# Mutational analysis of a minibinder against a *Paraburkholderia* redoxin domain

The target is a redoxin domain-containing protein from *Paraburkholderia*.

Target sequence: MQALAPRDGKPLVINLWATWCAPCQAEMPVLASAQARYPGLNLVFVNQGERRDTVDAFIKALNLRIANSLFDPELSVAKATETTAYPTTLFYDAS

Starting binder sequence: MLTIENVIEKLKKIFEDNGEDVEVDFIKKGKELIVRIKEKDEDEDEDEENYLFYARIRFENGKIKEIKVTYTEPEFGRILYHHLFEFFN

A model of the two together, with the target as the first chain:
Amino acid sequence: MQALAPRDGKPLVINLWATWCAPCQAEMPVLASAQARYPGLNLVFVNQGERRDTVDAFIKALNLRIANSLFDPELSVAKATETTAYPTTLFYDAS
Amino acid sequence: MLTIENVIEKLKKIFEDNGEDVEVDFIKKGKELIVRIKEKDEDEDEDEENYLFYARIRFENGKIKEIKVTYTEPEFGRILYHHLFEFFN
């Protein structure tokens, strides 16, 4: 969890998603816009279970402009957070 | 200072404005608040993935410490993100 973002006193927002998840696809432009609008948050996108080249091609195809695009091919974050469905968004306060 | 009751009151107003075809449940469990949304004719389910929207909010020391949200309907996600940042400001 803490390894996903700098310890800079900002809240951490983690979006767990996959390319085959239709609700994830629908919300990603909204989250990308929020990321740009709220620089006081560390908003990270953590792909679940997929390879970098698959994810990068998908993001490019949707013409998304996102920062902090991370990869979790072994589902470590989903396991640690007991997450069984996508999309799932986790918010942690700055402390 | 945030309390579970303050957060429930705010969320009720938000969801009252955004849907008449759904049921919104607020379930207080100690330091946690569960917010879940389903269609009115759907049965209750303990499995969070079967809801239109499911959020678990944990409070500590008068602050929201963690939120975990999942949904099958993106519309509820958009509503939530617009308002959740108020709780962290």

All structures and binding changes are computed rather than measured, and reflect how favorable each variant's interface is predicted to be.

## Trial 1

The starting design is the first baseline. Its fourth strand receives E to W at position 66, I to W at position 67 and T to I at position 70, where the original residues contact target Y92, F91 and P87, respectively. In our computational screen, these mutations are predicted to weaken binding, and they are discarded. Both tryptophans keep the old partners, but binder I70 loses the hydrogen bond to the backbone of target P87, so the missing threonine hydroxyl may matter.

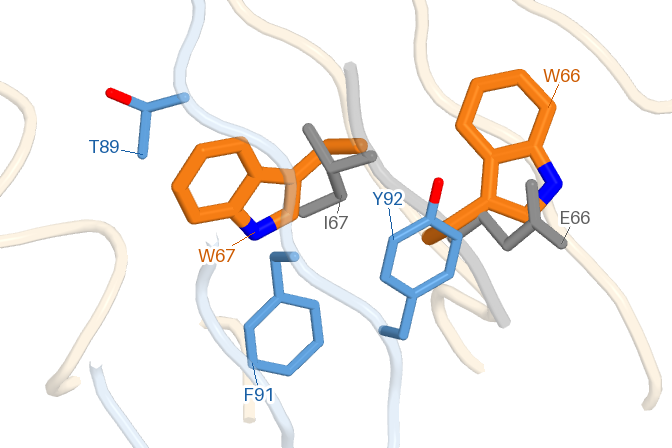
Binder I to W at position 67 and E to W at position 66, with old side chains gray, new ones orange, and target T89, F91 and Y92 blue. The close-ups each come from a single predicted structure, whose polar contacts are dashed; the text follows the consensus of the predictions, so the two can differ.

## Trial 2

The binder takes K to R at position 65, Y to K at position 81 and F to L at position 85. K65 forms a salt bridge with target D93, while on the second helix Y81 rests against target L31, T89 and F91, and F85 against Y38 and L41. Should these mutations be made, recognition is expected to continue largely unaltered, so the baseline stays. Binder R65 preserves the salt bridge and L85 finds target F91, perhaps offsetting the disengagement of K81.

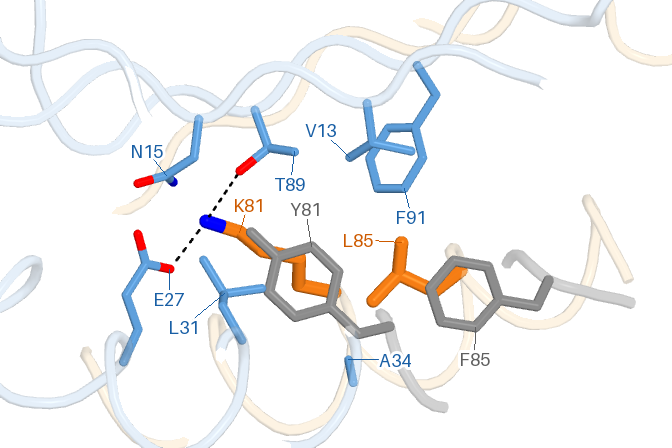
Binder Y to K at position 81 and F to L at position 85, with target L31, T89 and F91.

## Trial 3

The binder mutations are Y to H at position 71, Y to P at position 81 and L to K at position 84. Y71 meets target E27 and P87, and the other two touch target F91. Predicted affinity is roughly maintained, and the baseline stands. Binder H71 keeps the hydrogen bond to target E27, whereas P81 and K84 make no lasting contact, suggesting that the original packing there is dispensable.

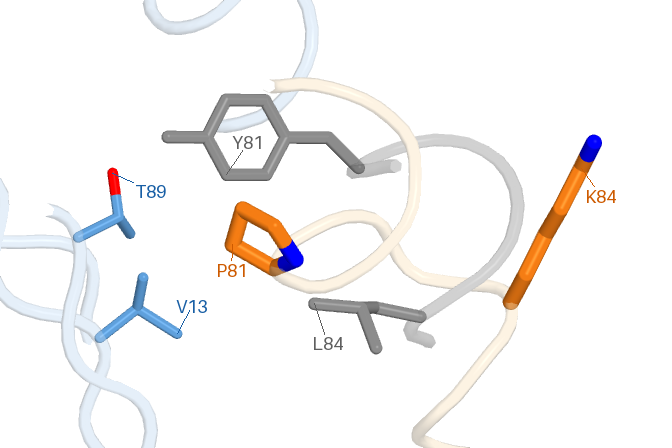
Binder Y to P at position 81 and L to K at position 84 near target V13 and T89, with the old binder overlaid on the new pose.

## Trial 4

I to V at position 67 accompanies Y to H at position 81, replacing binder residues that both lean on target F91. What this pair does to predicted binding is leave it about as it is, and neither is retained. Binder V67 still pairs with the backbone of target F91 and H81 still hydrogen bonds to target T89, so the substitutions appear conservative.

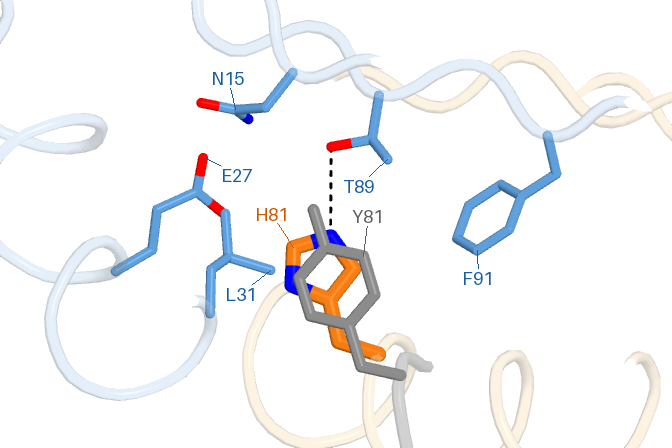
Binder Y to H at position 81, with target L31, T89 and F91.

## Trial 5

The binder receives E to R at position 49, a loop site against target A85, and I to P at position 64, which only grazes target D93. The pair merits a look because it impairs modelled binding, and it is dropped. Binder R49 adds target T84 and P64 remains peripheral, so contacts do not explain the loss. Proline, lacking a backbone NH, may disturb the fourth strand.

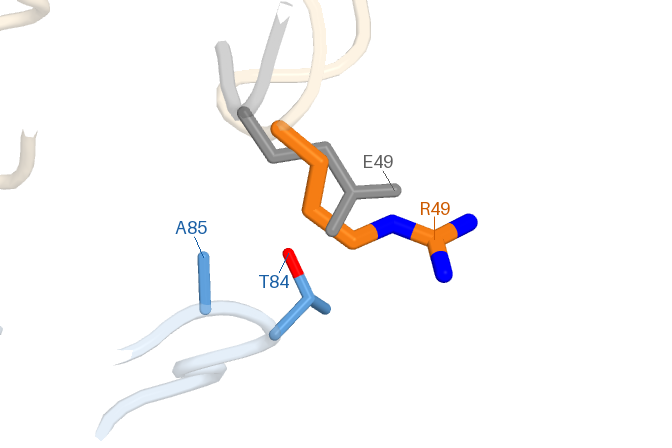
Binder E to R at position 49, with target T84 and A85.

## Trial 6

The binder's second helix takes R to F at position 78, L to W at position 84 and F to Y at position 85. The originals touch target V30, F91 and the Y38/L41 pair, respectively. Computed affinity probably stays level with the baseline, which is kept. Binder F78 adds target E27 and W84 adds target L41, but Y85 nearly loses contact, so gains and losses may cancel.

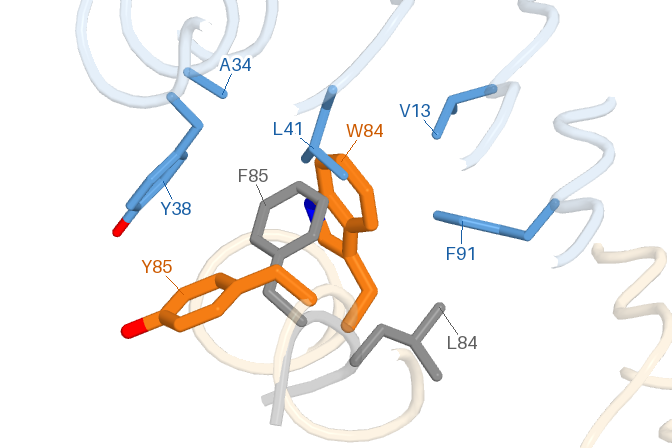
Binder F to Y at position 85 and L to W at position 84, with target Y38, L41 and F91.

## Trial 7

Y to N at position 81 and F to I at position 88 remove binder rings that touch target L31, T89 and F91, and target P11 and F91 through D93, respectively. The screen predicts essentially unchanged binding, and the baseline remains. Binder N81 only brushes target V30 and I88 retains just F91. A new salt bridge from binder K63 to target D93 may compensate.

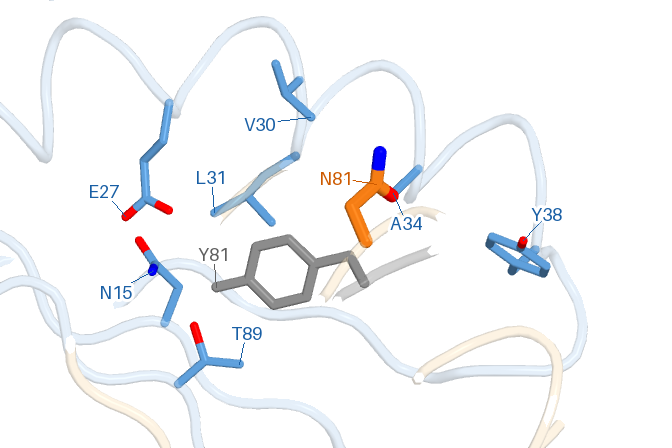
Binder Y to N at position 81, with target V30, L31 and T89.

## Trial 8

The binder takes E to P at position 48, P to A at position 74 and G to A at position 77. Of the originals, only P74 steadily touches the target, at P23 and A26. With these mutations made, recognition is predicted to improve, and all three enter the baseline.

Binder A74 lies against target A26 and E27, A77 skims E27 and V30, and loop residue P48 makes no stable contact. Alanine favors helices more than proline or glycine does, so the second helix may be better formed, although no single mutation can be credited.

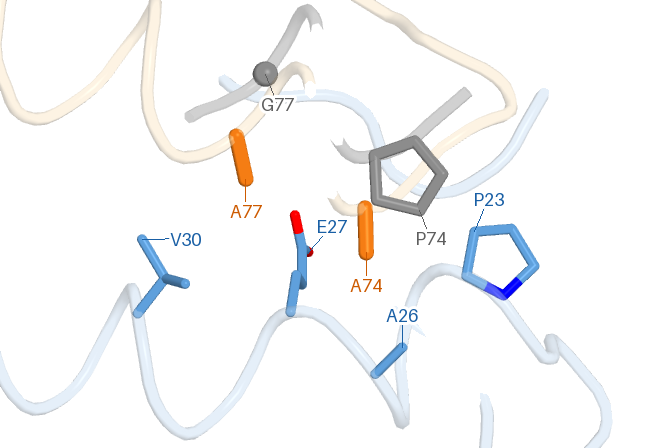
Binder P to A at position 74 and G to A at position 77, with target P23, A26, E27 and V30.

## Trial 9

V to Y at position 69 is combined with E to D at position 86. Binder V69 pairs with the backbone of target T89, and E86 lightly touches target R37 and Y38. The variant's predicted affinity decreases, and it is set aside. The pairing survives and D86 disengages, while binder A74 and L80 lose their packing, possibly because the larger ring displaces the helix.

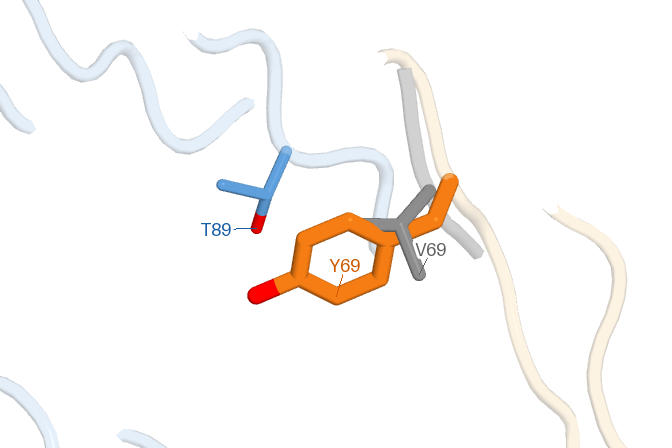
Binder V to Y at position 69, with target T89.

## Trial 10

The mutations are I to S at position 64 and A to R at position 74. Binder I64 grazes target F91 and D93, and A74 sits against target A26 and E27. What they do to modelled binding is weaken it greatly, and both are rejected. Binder R74 keeps only target A26, and binder K65 and V69 lose packing. Arginine may fit poorly here, or serine may deprive the strand of hydrophobic support.

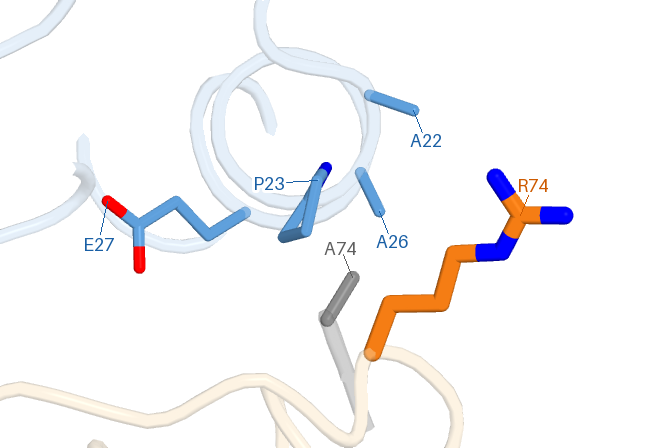
Binder A to R at position 74, with target P23, A26 and E27.

## Trial 11

The binder receives I to V at position 67, T to W at position 70 and F to I at position 88. I67 and F88 contact target F91, and T70 hydrogen bonds to target P87. The combination is of interest because it impairs predicted binding, leaving the baseline in place. Binder W70 engages target A85 and Y86 instead. The other mutations were tolerated in earlier combinations, making tryptophan the likeliest cause.

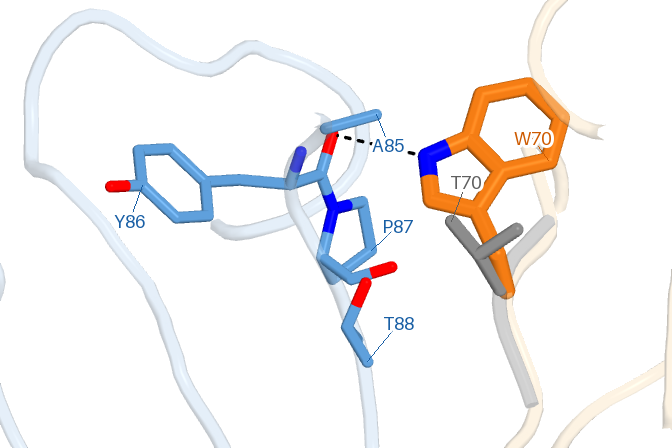
Binder T to W at position 70, with target A85, Y86, P87 and T88.

## Trial 12

This trial combines V to H at position 69, H to Q at position 82 and N to I at position 89. Binder V69 pairs with target T89, while H82 and N89 skim target Y38. Modelled affinity probably sinks below the baseline, which holds. Binder H69 adds target F91 and I89 meets Y38 and L41, but Q82 disengages and binder A74 loses its packing. As in trial 9, a ring at position 69 may unseat the helix.

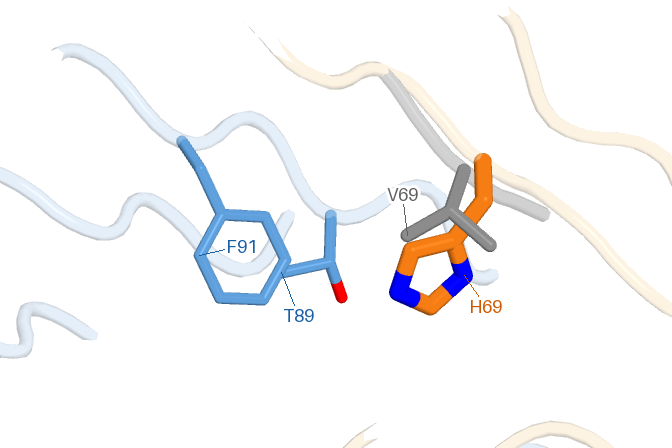
Binder V to H at position 69, with target T89 and F91.

## Trial 13

The binder takes E to D at position 66, Y to L at position 71 and E to P at position 86. E66 touches target Y92, Y71 hydrogen bonds to target E27, and E86 borders target Y38. Our screen predicts weaker binding, so none is kept. Binder D66 retains its partner, L71 loses the hydrogen bond and P86 makes no steady contact. Proline may also distort the helix end, so the cause is unresolved.

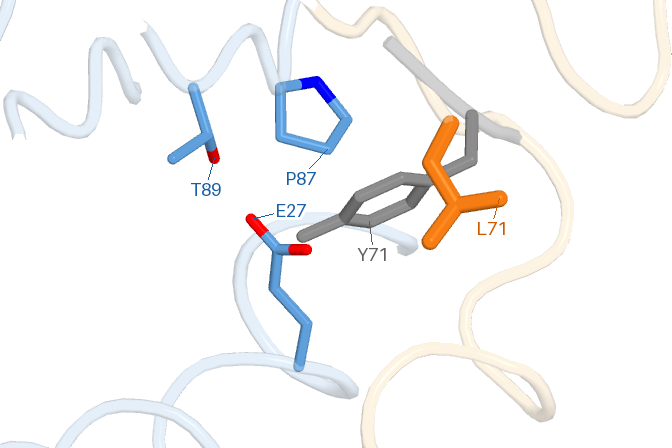
Binder Y to L at position 71, with target E27, P87 and T89.

## Trial 14

I to F at position 64 and E to K at position 86 alter binder residues that lightly touch target F91 and D93, and R37 and Y38, respectively. Should both be made, recognition is expected to deteriorate, and they are not adopted. The new residues remain marginal, while binder V69, A74 and L80 lose packing and others gain it, suggesting an indirect effect.

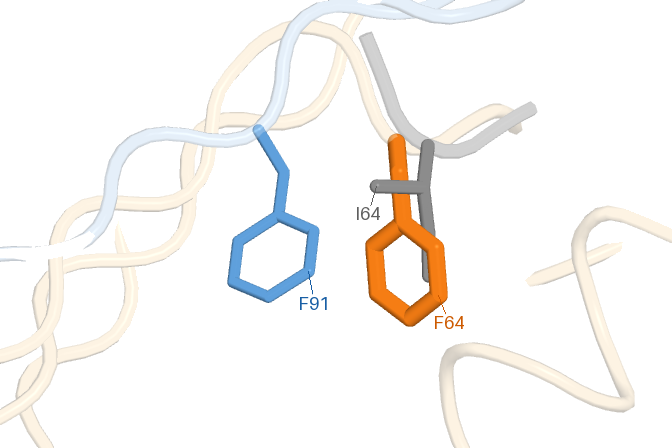
Binder I to F at position 64, with target F91.

## Trial 15

The mutations are I to K at position 64, Y to E at position 71 and L to N at position 80. Binder I64 borders target F91 and D93, Y71 bonds to target E27, and L80 rests on target T89. Predicted affinity decreases sharply, and the variant is discarded. Binder E71 puts negative charge beside target E27, N80 disengages, and K65, next to the still peripheral K64, loses its backbone bond to target D93. Repulsion and strand fraying plausibly both contribute.

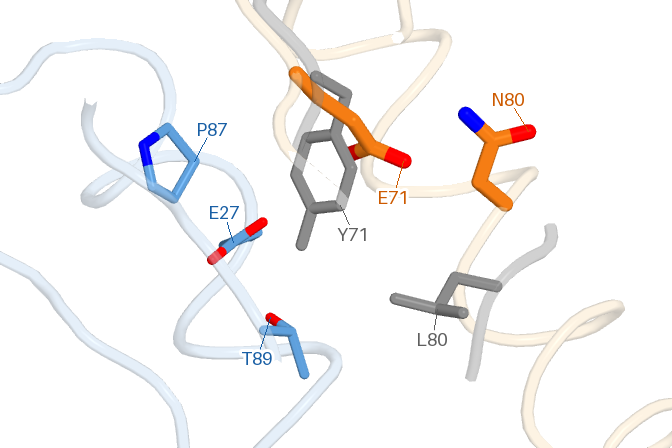
Binder Y to E at position 71 and L to N at position 80, with target E27, P87 and T89.

## Trial 16

The binder's fourth strand takes K to R at position 63 and Y to S at position 71. K63 has no stable partner, whereas Y71 contacts target E27 and P87. What the pair does to predicted binding is strengthen it, and both join the baseline.

Binder R63 forms a salt bridge with target D93, S71 makes only glancing contact, and binder T70 shifts its hydrogen bond from target P87 to T88. The gain may come from the charge pair, or from a small, uncharged residue letting the strand settle.

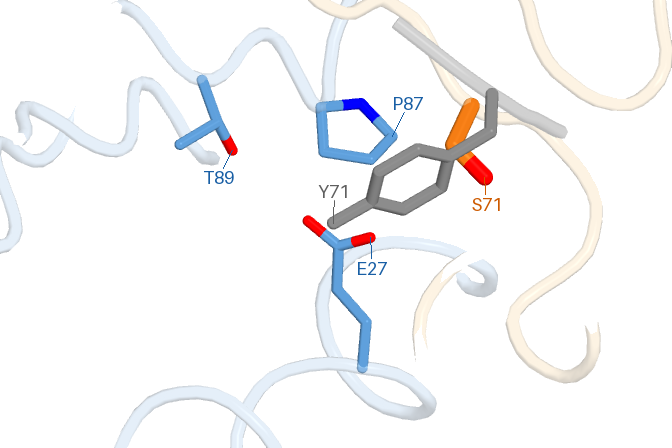
Binder Y to S at position 71, with target E27, P87 and T89.

## Trial 17

F to Y at position 76 accompanies R to I at position 78. Binder F76 has no steady partner, and R78 lies against target V30. The pair deserves attention because it impairs computed binding, and it is not carried forward. Binder Y76 stays uninvolved and I78 touches target E27 and V30, but binder H82 loses its hydrogen bond to target Y38. Beta-branched isoleucine may suit this helix poorly.

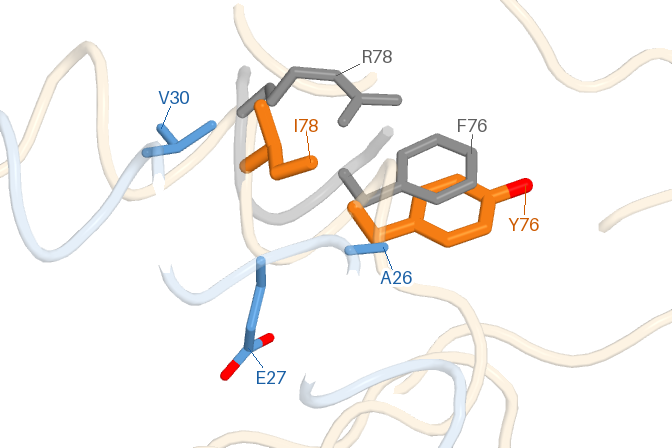
Binder R to I at position 78 and F to Y at position 76, with target A26, E27 and V30.

## Trial 18

R to I at position 78, facing target V30, is now paired with I to K at position 79, a binder site without lasting target contact. Predicted affinity probably sinks far below the baseline, which is retained. The binder shifts, carrying I78 to target Y38 and F91 and leaving K79 grazing Y38. Placing a charge at a hydrophobic position may disrupt the helix's packing within the binder.

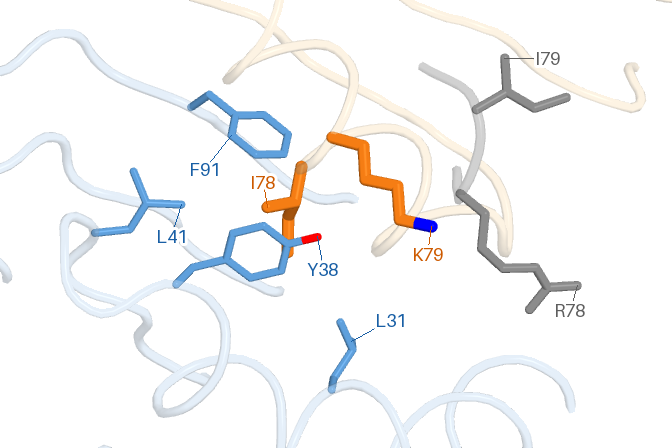
Binder R to I at position 78 and I to K at position 79 near target L31, Y38, L41 and F91, with the old binder overlaid on the new pose.

## Trial 19

The binder takes D to R at position 25, a first-strand site with no stable target partner, and R to I at position 78, against target V30. The screen predicts weakened binding, and the baseline stands. Binder R25 remains uninvolved, I78 touches target E27 and V30, and binder E86 loses its hydrogen bond to target Y38. Losses alongside three different companion mutations implicate isoleucine, although it is never tested alone.

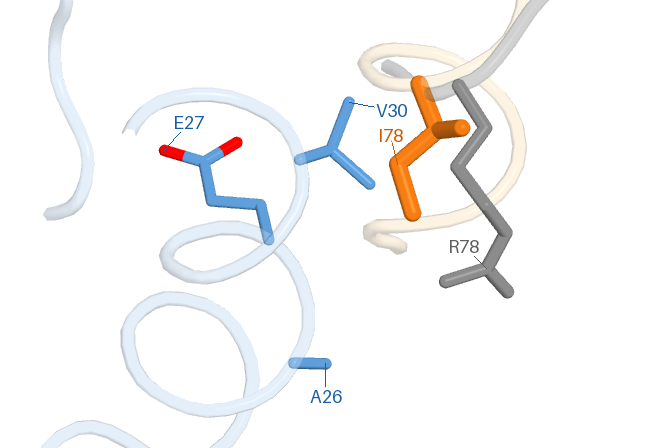
Binder R to I at position 78, with target A26, E27 and V30.

## What the target wants from a binder

The best design is that of trial 16, which carries P48, R63, S71, A74 and A77. It is predicted to bind far better than the start, with a confidently modelled interface.

Final sequence: MLTIENVIEKLKKIFEDNGEDVEVDFIKKGKELIVRIKEKDEDEDEDPENYLFYARIRFENGRIKEIKVTSTEAEFARILYHHLFEFFN

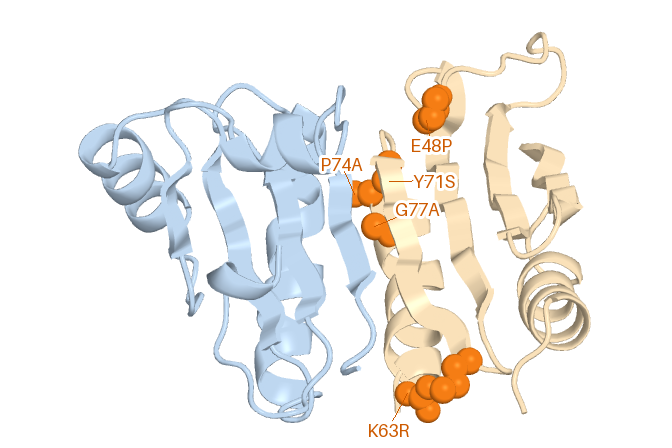
The final complex, with the target pale blue, the binder pale orange and side chains that differ from the start as orange spheres.

The predictions favor a binder strand paired with a target strand, with backbone bonds from binder K65, I67 and V69 to target D93, F91 and T89, and binder K68 reaching the backbone of target T81 and E82. The preferred strand has basic residues at 63 and 65 facing target D93, isoleucine at 64, compact aliphatic residues at 67 and 69, threonine at 70 and an uncharged polar residue at 71.

On the binder's helix, the predictions favor alanines at 74 and 77 and retention of R78, although phenylalanine at 78 is tolerated in one combination. In the final model, binder F85 occupies a hydrophobic patch that includes target V13, L41, L43 and F91, binder L84 and F88 also cover F91, and binder H82 and E86 hydrogen bond to target Y38. Binder Y81, despite its extensive contacts, appears replaceable in the starting design.

The predictions disfavor rings at binder positions 69 and 70, negative charge beside target E27, isoleucine at binder position 78, and replacement of binder I64 or E86. Because every trial combines mutations, each of these preferences remains an inference.